# Varying a minibinder against adenylate cyclase

Target, adenylate cyclase: MAGAHDRRVDDHAKGRIISDAPLSRPVPVSLRYDPDSSPATVRFGFPGAVEWSFPRALLETGMRAPTRRGDIGVWPCGRVQTVVELHTGDGVTVVQFDTTALLRFLKHTYAASTSMTTH

Starting binder: SLLEALEILISILKSIIDKDGSKNPEVNFFYNKMKELRDAHIADPKNEIVIKYSIKILYLAVEFLKEYFSQ

Folding the sequences together gives this model.
Amino acid sequence: MAGAHDRRVDDHAKGRIISDAPLSRPVPVSLRYDPDSSPATVRFGFPGAVEWSFPRALLETGMRAPTRRGDIGVWPCGRVQTVVELHTGDGVTVVQFDTTALLRFLKHTYAASTSMTTH
Amino acid sequence: SLLEALEILISILKSIIDKDGSKNPEVNFFYNKMKELRDAHIADPKNEIVIKYSIKILYLAVEFLKEYFSQ
Repeated sequence: MAGAHDRRVDDHAKGRIISDAPLSRPVPVSLRYDPDSSPATVRFGFPGAVEWSFPRALLETGMRAPTRRGDIGVWPCGRVQTVVELHTGDGVTVVQFDTTALLRFLKHTYAASTSMTTH
Repeated sequence: SLLEALEILISILKSIIDKDGSKNPEVNFFYNKMKELRDAHIADPKNEIVIKYSIKILYLAVEFLKEYFSQ
């Protein structure tokens, strides 16, 4: 039972929430992945217990070229940044991440998935 | 005004595309996104969701263009 919890990925990254003023607001964002998820699903946790779940594939494709699935958009912004857009009835939350932090998270999810498939 | 800002950025992005042949996918993305937002703003100028989203995209586009032209 302890091994199942050890396979979960629980990383963190700094997100920059883009406001409608010339300011951005840095927030800690948790990056979670459960290797038992099917299809492979990632969870982004924002302050205030706000969590968004979406396919890992959306993150992968969106980091290479602008991609939207439902309420979530992902697109590269410059050489080193990735934007995640979260669409609600109240508006669009636009969050900027360092691409390397997202790549590190993805690498960890691949490692966790490989451990699952080898048993 | 928001419309004036959108039109300025659209014009700059168009000139890059015309010069370089649409080779930069981020330039193409901003160009198309801003045209969509301009058209949405013209269709409903009081839509606060469109206004706020447009301002966020304008901010990111300006930051992108500053880097683009600094090279």

All structures and binding effects described here are computed predictions, not laboratory measurements.

## Helix 3 and the target's strands

What does Ile57Leu do in the binder's helix 3, where Ile57 only grazes the target's Trp75 and Glu85? Predicted binding is about the same, so the starting binder remains the parent sequence, the best design so far and the basis for the next variant. Leu57 rests against Trp75, but this contact brings no clear benefit alone.

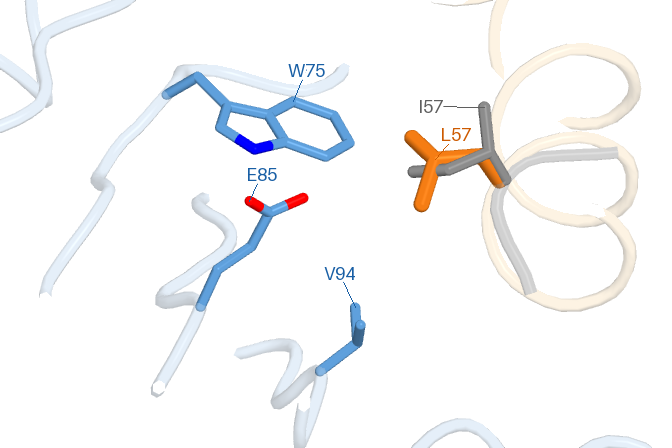
Ile57Leu beside target Trp75, Glu85 and Val94, with the old side chain gray, the new one orange and target residues blue. In every panel, a dashed line is a polar contact in that particular model; a bond that most other predictions lack is treated as absent in the text.

How does Ile49His/Tyr53Val fare? Binder Ile49 lies against the target's Asp90 and Gly91, while Tyr53 hydrogen-bonds to target Glu85 and also contacts His87, Val92 and Val94. The variant is predicted to bind far worse and is set aside. It has no reliable modelled placement, so its contacts are unknown. Valine lacks tyrosine's reach and hydroxyl, a plausible cause, although His49 may contribute.

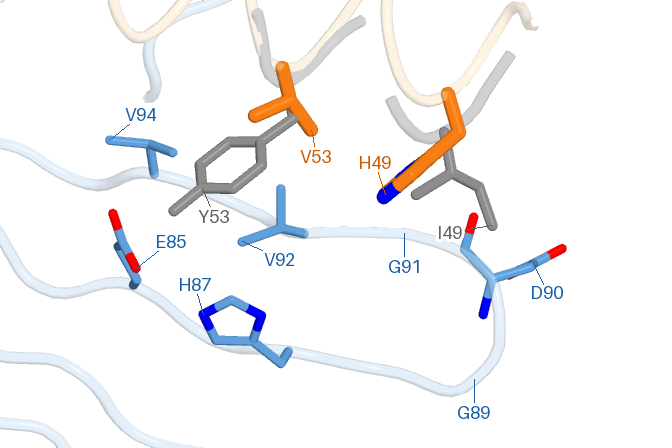
Tyr53Val and Ile49His near target Glu85, His87, Asp90, Gly91, Val92 and Val94.

What about two new tyrosines, Lys52Tyr/Gln71Tyr? Binder Lys52 touches target Asp20, and the terminal Gln71 has no lasting partner on the target. The predicted effect is strongly negative, and no dependable complex emerges. Replacing a positive charge beside an aspartate with a bulky ring may be costly, but the two edits cannot be separated.

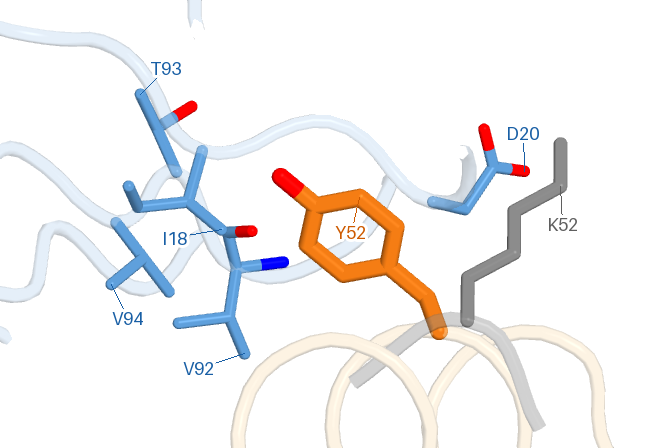
Lys52Tyr, overlaid on the parent sequence's pose, near target Ile18, Asp20 and Val92.

What happens when two tyrosines leave, in Tyr53Lys/Tyr59Met? The binder's Tyr53 covers the target patch around Glu85, and its Tyr59 leans on target Ile18. This variant is predicted to bind much more weakly, and its position on the target is uncertain. Lysine could in principle pair with Glu85, but it probably cannot replace a broad ring lying over histidine and valines. The share due to Met59 is unknown.

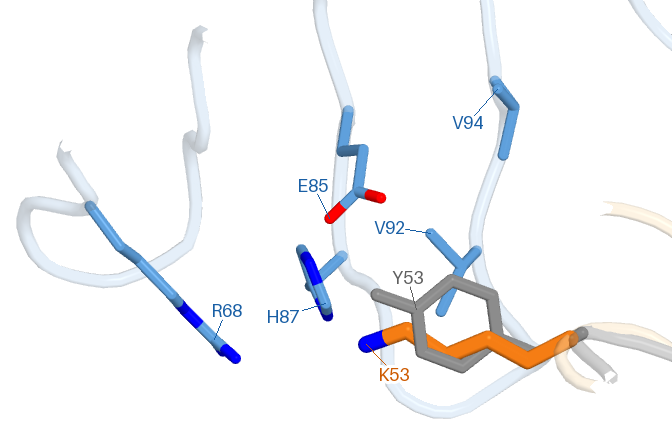
Tyr53Lys, superimposed on the parent sequence's pose, with target Arg68, Glu85, His87, Val92 and Val94.

How does Ile57Leu/Tyr59Lys compare? It alters the binder's light touch on target Trp75 and Glu85 at position 57, and its ring contact with target Ile18 at position 59. The variant is predicted to bind better and becomes the parent sequence. Leu57 meets Trp75, while Lys59 hydrogen-bonds to the target backbone at Ser19 and Ala21. Since Ile57Leu alone changed little, the gain likely comes from Lys59, possibly with help from Leu57. A flexible side chain ending in an amino group is well suited to reaching a loop's exposed carbonyls.

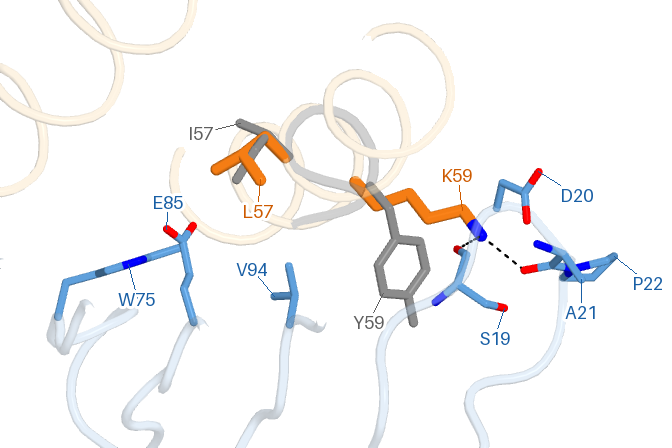
Tyr59Lys and Ile57Leu with target Ser19, Asp20, Ala21, Trp75 and Glu85.

What does Tyr53Lys/Phe64Gln do in this background? Binder Tyr53 has its hydrogen bond and ring contacts around target Glu85, whereas Phe64 just brushes target Gly78. Predicted binding is far worse, with no trustworthy arrangement of the two chains. Tyr53Lys has now appeared with different partners and the same outcome, which casts suspicion on it without clearing Gln64.

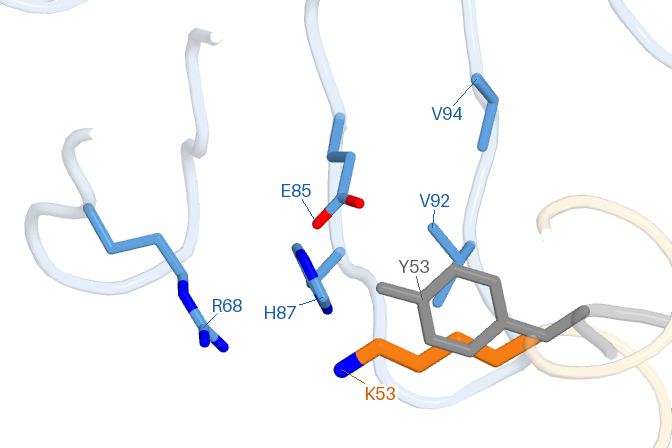
Tyr53Lys among target Arg68, Glu85, His87, Val92 and Val94.

What follows from the polar substitutions Ile49Gln/Leu60Asp? Binder Ile49 contacts the target loop at Asp90 and Gly91, and Leu60 nestles against target Ile18 and Trp75. The variant is predicted to bind far more weakly and cannot be placed with confidence. Burying aspartate between nonpolar side chains would strip water from a charge without offering it a partner. That is a likely penalty, though Gln49 could add its own.

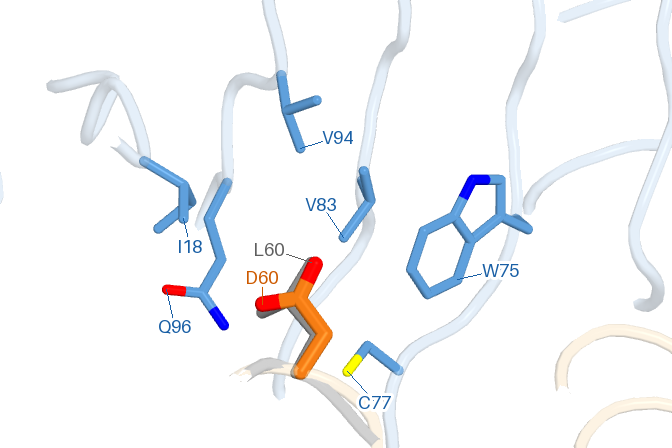
Leu60Asp, laid onto the parent sequence's pose, near target Ile18, Trp75, Val83 and Val94.

What comes of shortening two side chains with Ile55Ala/Lys59Gly? Binder Ile55 sits against target Asp20, and Lys59 bonds to the backbone on either side of that aspartate. The predicted effect is large and negative, leaving the binding geometry unresolved. Glycine has no side chain to make those bonds and tends to loosen helices, while alanine offers Asp20 less surface. Either or both could matter.

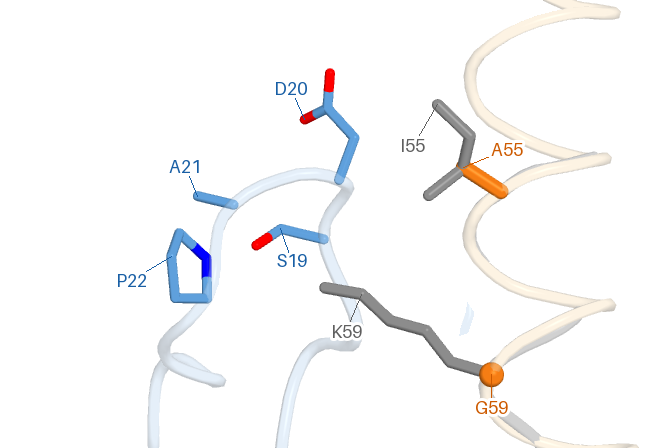
Lys59Gly and Ile55Ala, overlaid on the parent sequence's pose, beside target Ser19, Asp20, Ala21 and Pro22.

## The contact faces of helices 2 and 3

What is the effect of Pro25Ile at the start of the binder's helix 2, where Pro25 makes only glancing contact with target Pro66? The variant is predicted to bind more tightly and takes over as the parent sequence. Ile25 settles against target Ala65. Its larger nonpolar side chain probably reaches this small hydrophobic loop surface more fully than proline's compact ring does.

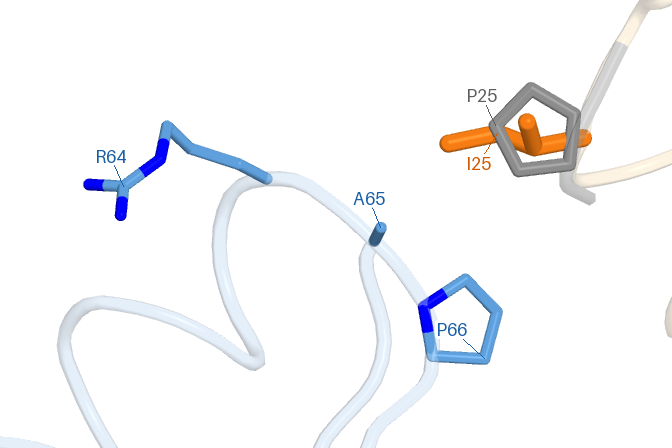
Pro25Ile next to target Arg64, Ala65 and Pro66.

How does the binder respond to Phe30Tyr/Ile49Leu? Its Phe30 now skims target Trp75 and Cys77, and its Ile49 still rests on target Asp90 and Gly91. Binding is predicted to be much worse, and no convincing bound arrangement is found. The contacts do not explain so large a loss. The added hydroxyl or the shifted branch may fit poorly, but neither is examined alone.

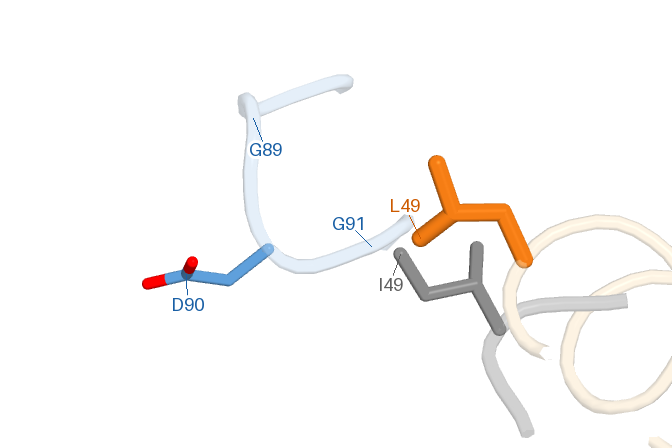
Ile49Leu beside target Gly89, Asp90 and Gly91.

What does exchanging one positive residue for another, Lys56Arg, do? Binder Lys56 lies along the target's Ile18, Ser19 and Val94 and hydrogen-bonds to the backbone of Val92. With this single edit, the variant is predicted to bind far worse, and its placement becomes unreliable. Charge alone is apparently insufficient: lysine's slim chain and small tip may fit a space that cannot take arginine's broad guanidinium group.

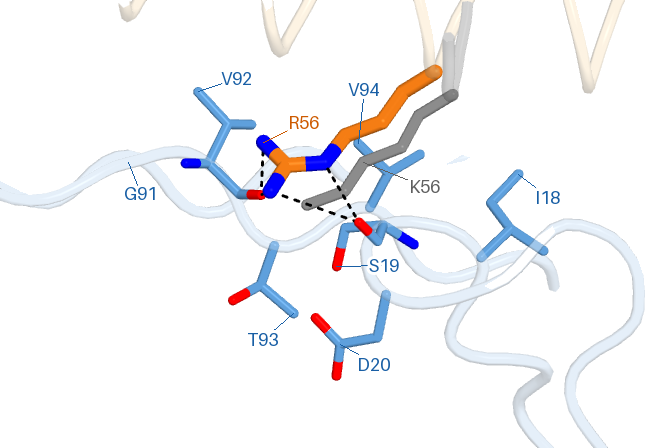
Lys56Arg among target Ile18, Ser19, Val92 and Val94.

Where does Leu60Tyr/Glu67Asn lead? In the parent sequence, Leu60 touches target Ile18, Trp75 and Val83, and Glu67 hydrogen-bonds to the backbone of target Arg79. The predicted effect is sharply negative, with no well-defined complex to inspect. Tyrosine may be too large or polar for the leucine's site, and the shorter, neutral asparagine may lose the link to Arg79.

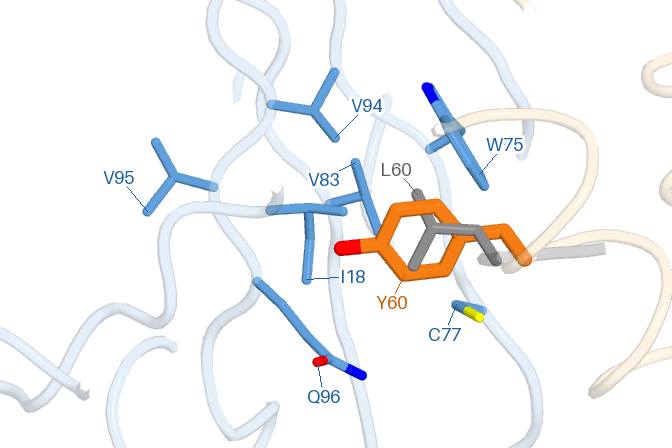
Leu60Tyr with target Ile18, Trp75, Cys77, Val83 and Gln96.

What happens with Ile25Gln/Lys59Leu? Binder Ile25 contacts target Ala65, while Lys59 lies on target Ile18 and bonds to the Ser19 and Ala21 backbone. The variant is predicted to bind worse and is not kept. Gln25 still reaches Ala65, but Leu59 makes only faint contact with Ser19. Losing the lysine's hydrogen bonds is a plausible cause, although greater polarity at position 25 may also count.

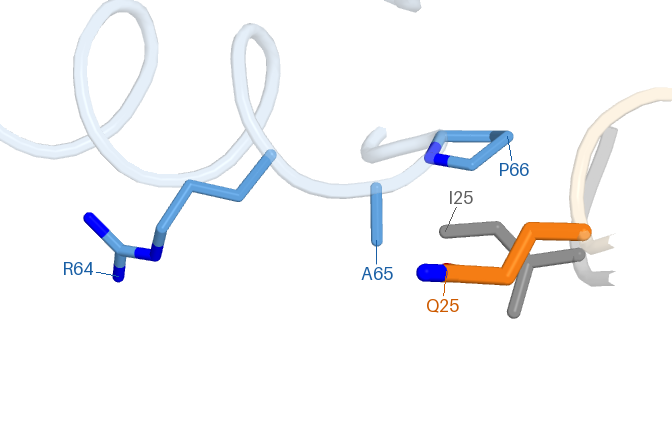
Ile25Gln near target Arg64, Ala65 and Pro66.

How does Phe29Met/Tyr53Ser perform? Binder Phe29 presses against target Pro66 and Trp75, and Tyr53 spans target Glu85, His87, Val92 and Val94. Much weaker binding is predicted, and the new contacts cannot be read reliably. Serine is probably too short to do tyrosine's work, in keeping with the other replacements at position 53. Methionine also gives up a flat ring face suited to proline and tryptophan.

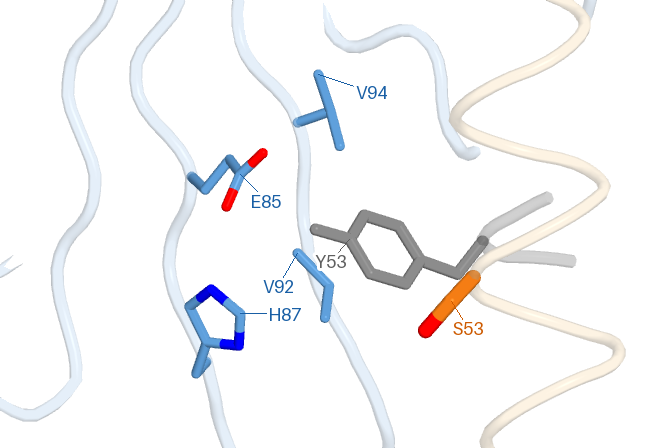
Tyr53Ser facing target Glu85, His87, Val92 and Val94.

## The rim of the interface and nearby loops

Does Ile55Lys change anything where binder Ile55 meets target Asp20? Predicted binding is essentially unchanged, and the parent sequence keeps isoleucine. Lys55 touches Asp20 too, but forms no salt bridge. The position seems to accept either side chain, and placing opposite charges close together does not guarantee a gain.

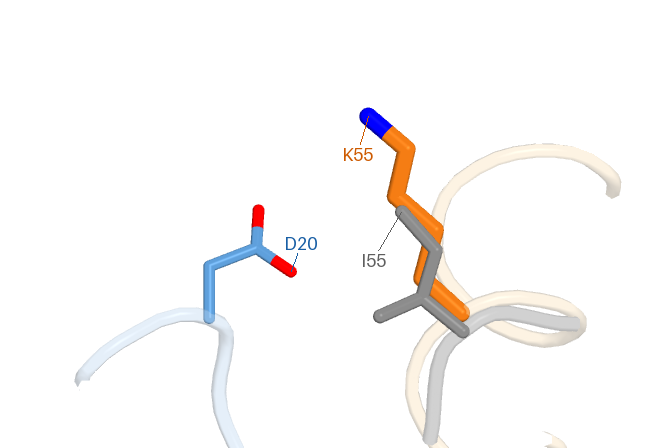
Ile55Lys alongside target Asp20.

What results from Leu9Ala/Glu26Gln? Leu9, in the binder's helix 1, has no persistent target contact; Glu26 touches target Pro76 and hydrogen-bonds to the backbone of Cys77 and Gly78. The variant is predicted to bind far better, and both edits enter the parent sequence.

Ala9 also stays clear of the target, while Gln26 lies along all three of those target residues and keeps the bond to Gly78. Elsewhere, binder Phe30 gains contact with Cys77, and binder Glu63 and Glu67 form salt bridges with target Arg16 and Arg79, respectively. A neutral amide may be easier than a carboxylate to bury against backbone, and Ala9 may let the helices settle differently. Neither edit can be credited alone.

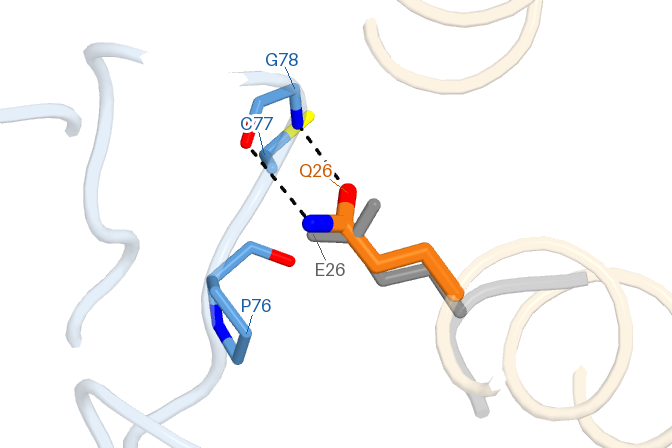
Glu26Gln beside target Pro76, Cys77 and Gly78.

What does Ser22Gly/Asn24Asp do in the binder loop before helix 2, where neither original residue consistently touches the target? The predicted effect is roughly neutral, so the edits are not carried forward. Gly22 and Asp24 likewise find no regular target partner, which probably explains the small difference.

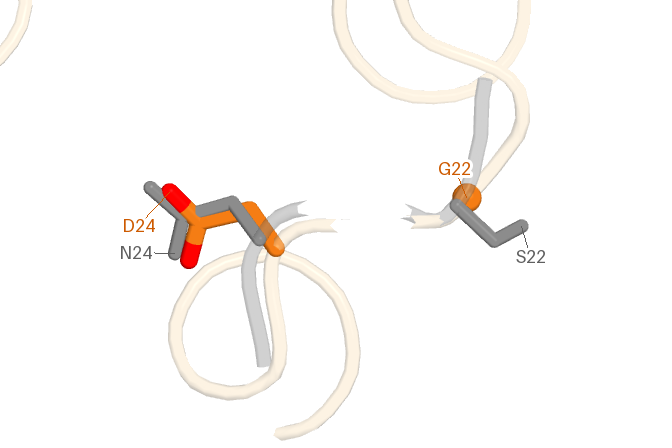
Ser22Gly and Asn24Asp, with no target residue near enough to be drawn.

## The interface as a whole

The best design in the series carries Leu9Ala/Pro25Ile/Glu26Gln/Ile57Leu/Tyr59Lys. It is predicted to bind far better than the starting binder, and its interface is modelled with confidence.

Its sequence: SLLEALEIAISILKSIIDKDGSKNIQVNFFYNKMKELRDAHIADPKNEIVIKYSIKLLKLAVEFLKEYFSQ

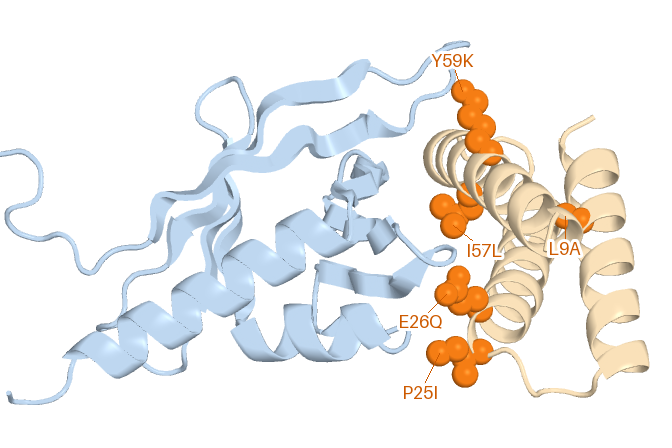
The whole final complex, with the target pale blue, the binder pale orange and side chains that differ from the start as orange spheres.

On the binder's helix 3, the predictions favor tyrosine at 53, bonding to target Glu85 while covering His87, Val92 and Val94. They favor lysines at 56 and 59, whose chains lie on target Ile18 and whose tips reach backbone, and a medium-sized nonpolar leucine at 60 against target Ile18, Trp75 and Val83. Binder Glu63 and Glu67 complement the target's Arg16 and Arg79. Ile49 and Lys52 are prudent to keep in the binder, although they were only replaced alongside other edits.

On helix 2, the favored design has nonpolar isoleucine at 25 against target Ala65 and Pro66, and phenylalanines at 29 and 30 against target Trp75. A neutral glutamine at 26 follows the target backbone around Gly78, and is favored together with alanine at 9 in helix 1.

Binder positions 22, 24, 55 and 57 appear to allow some variation. The predictions argue directly against arginine at 56. With the less certain evidence of paired edits, they also argue against removing the ring at 53, putting a charge or a bulky ring at 60, and giving up the backbone hydrogen bonds made from 59.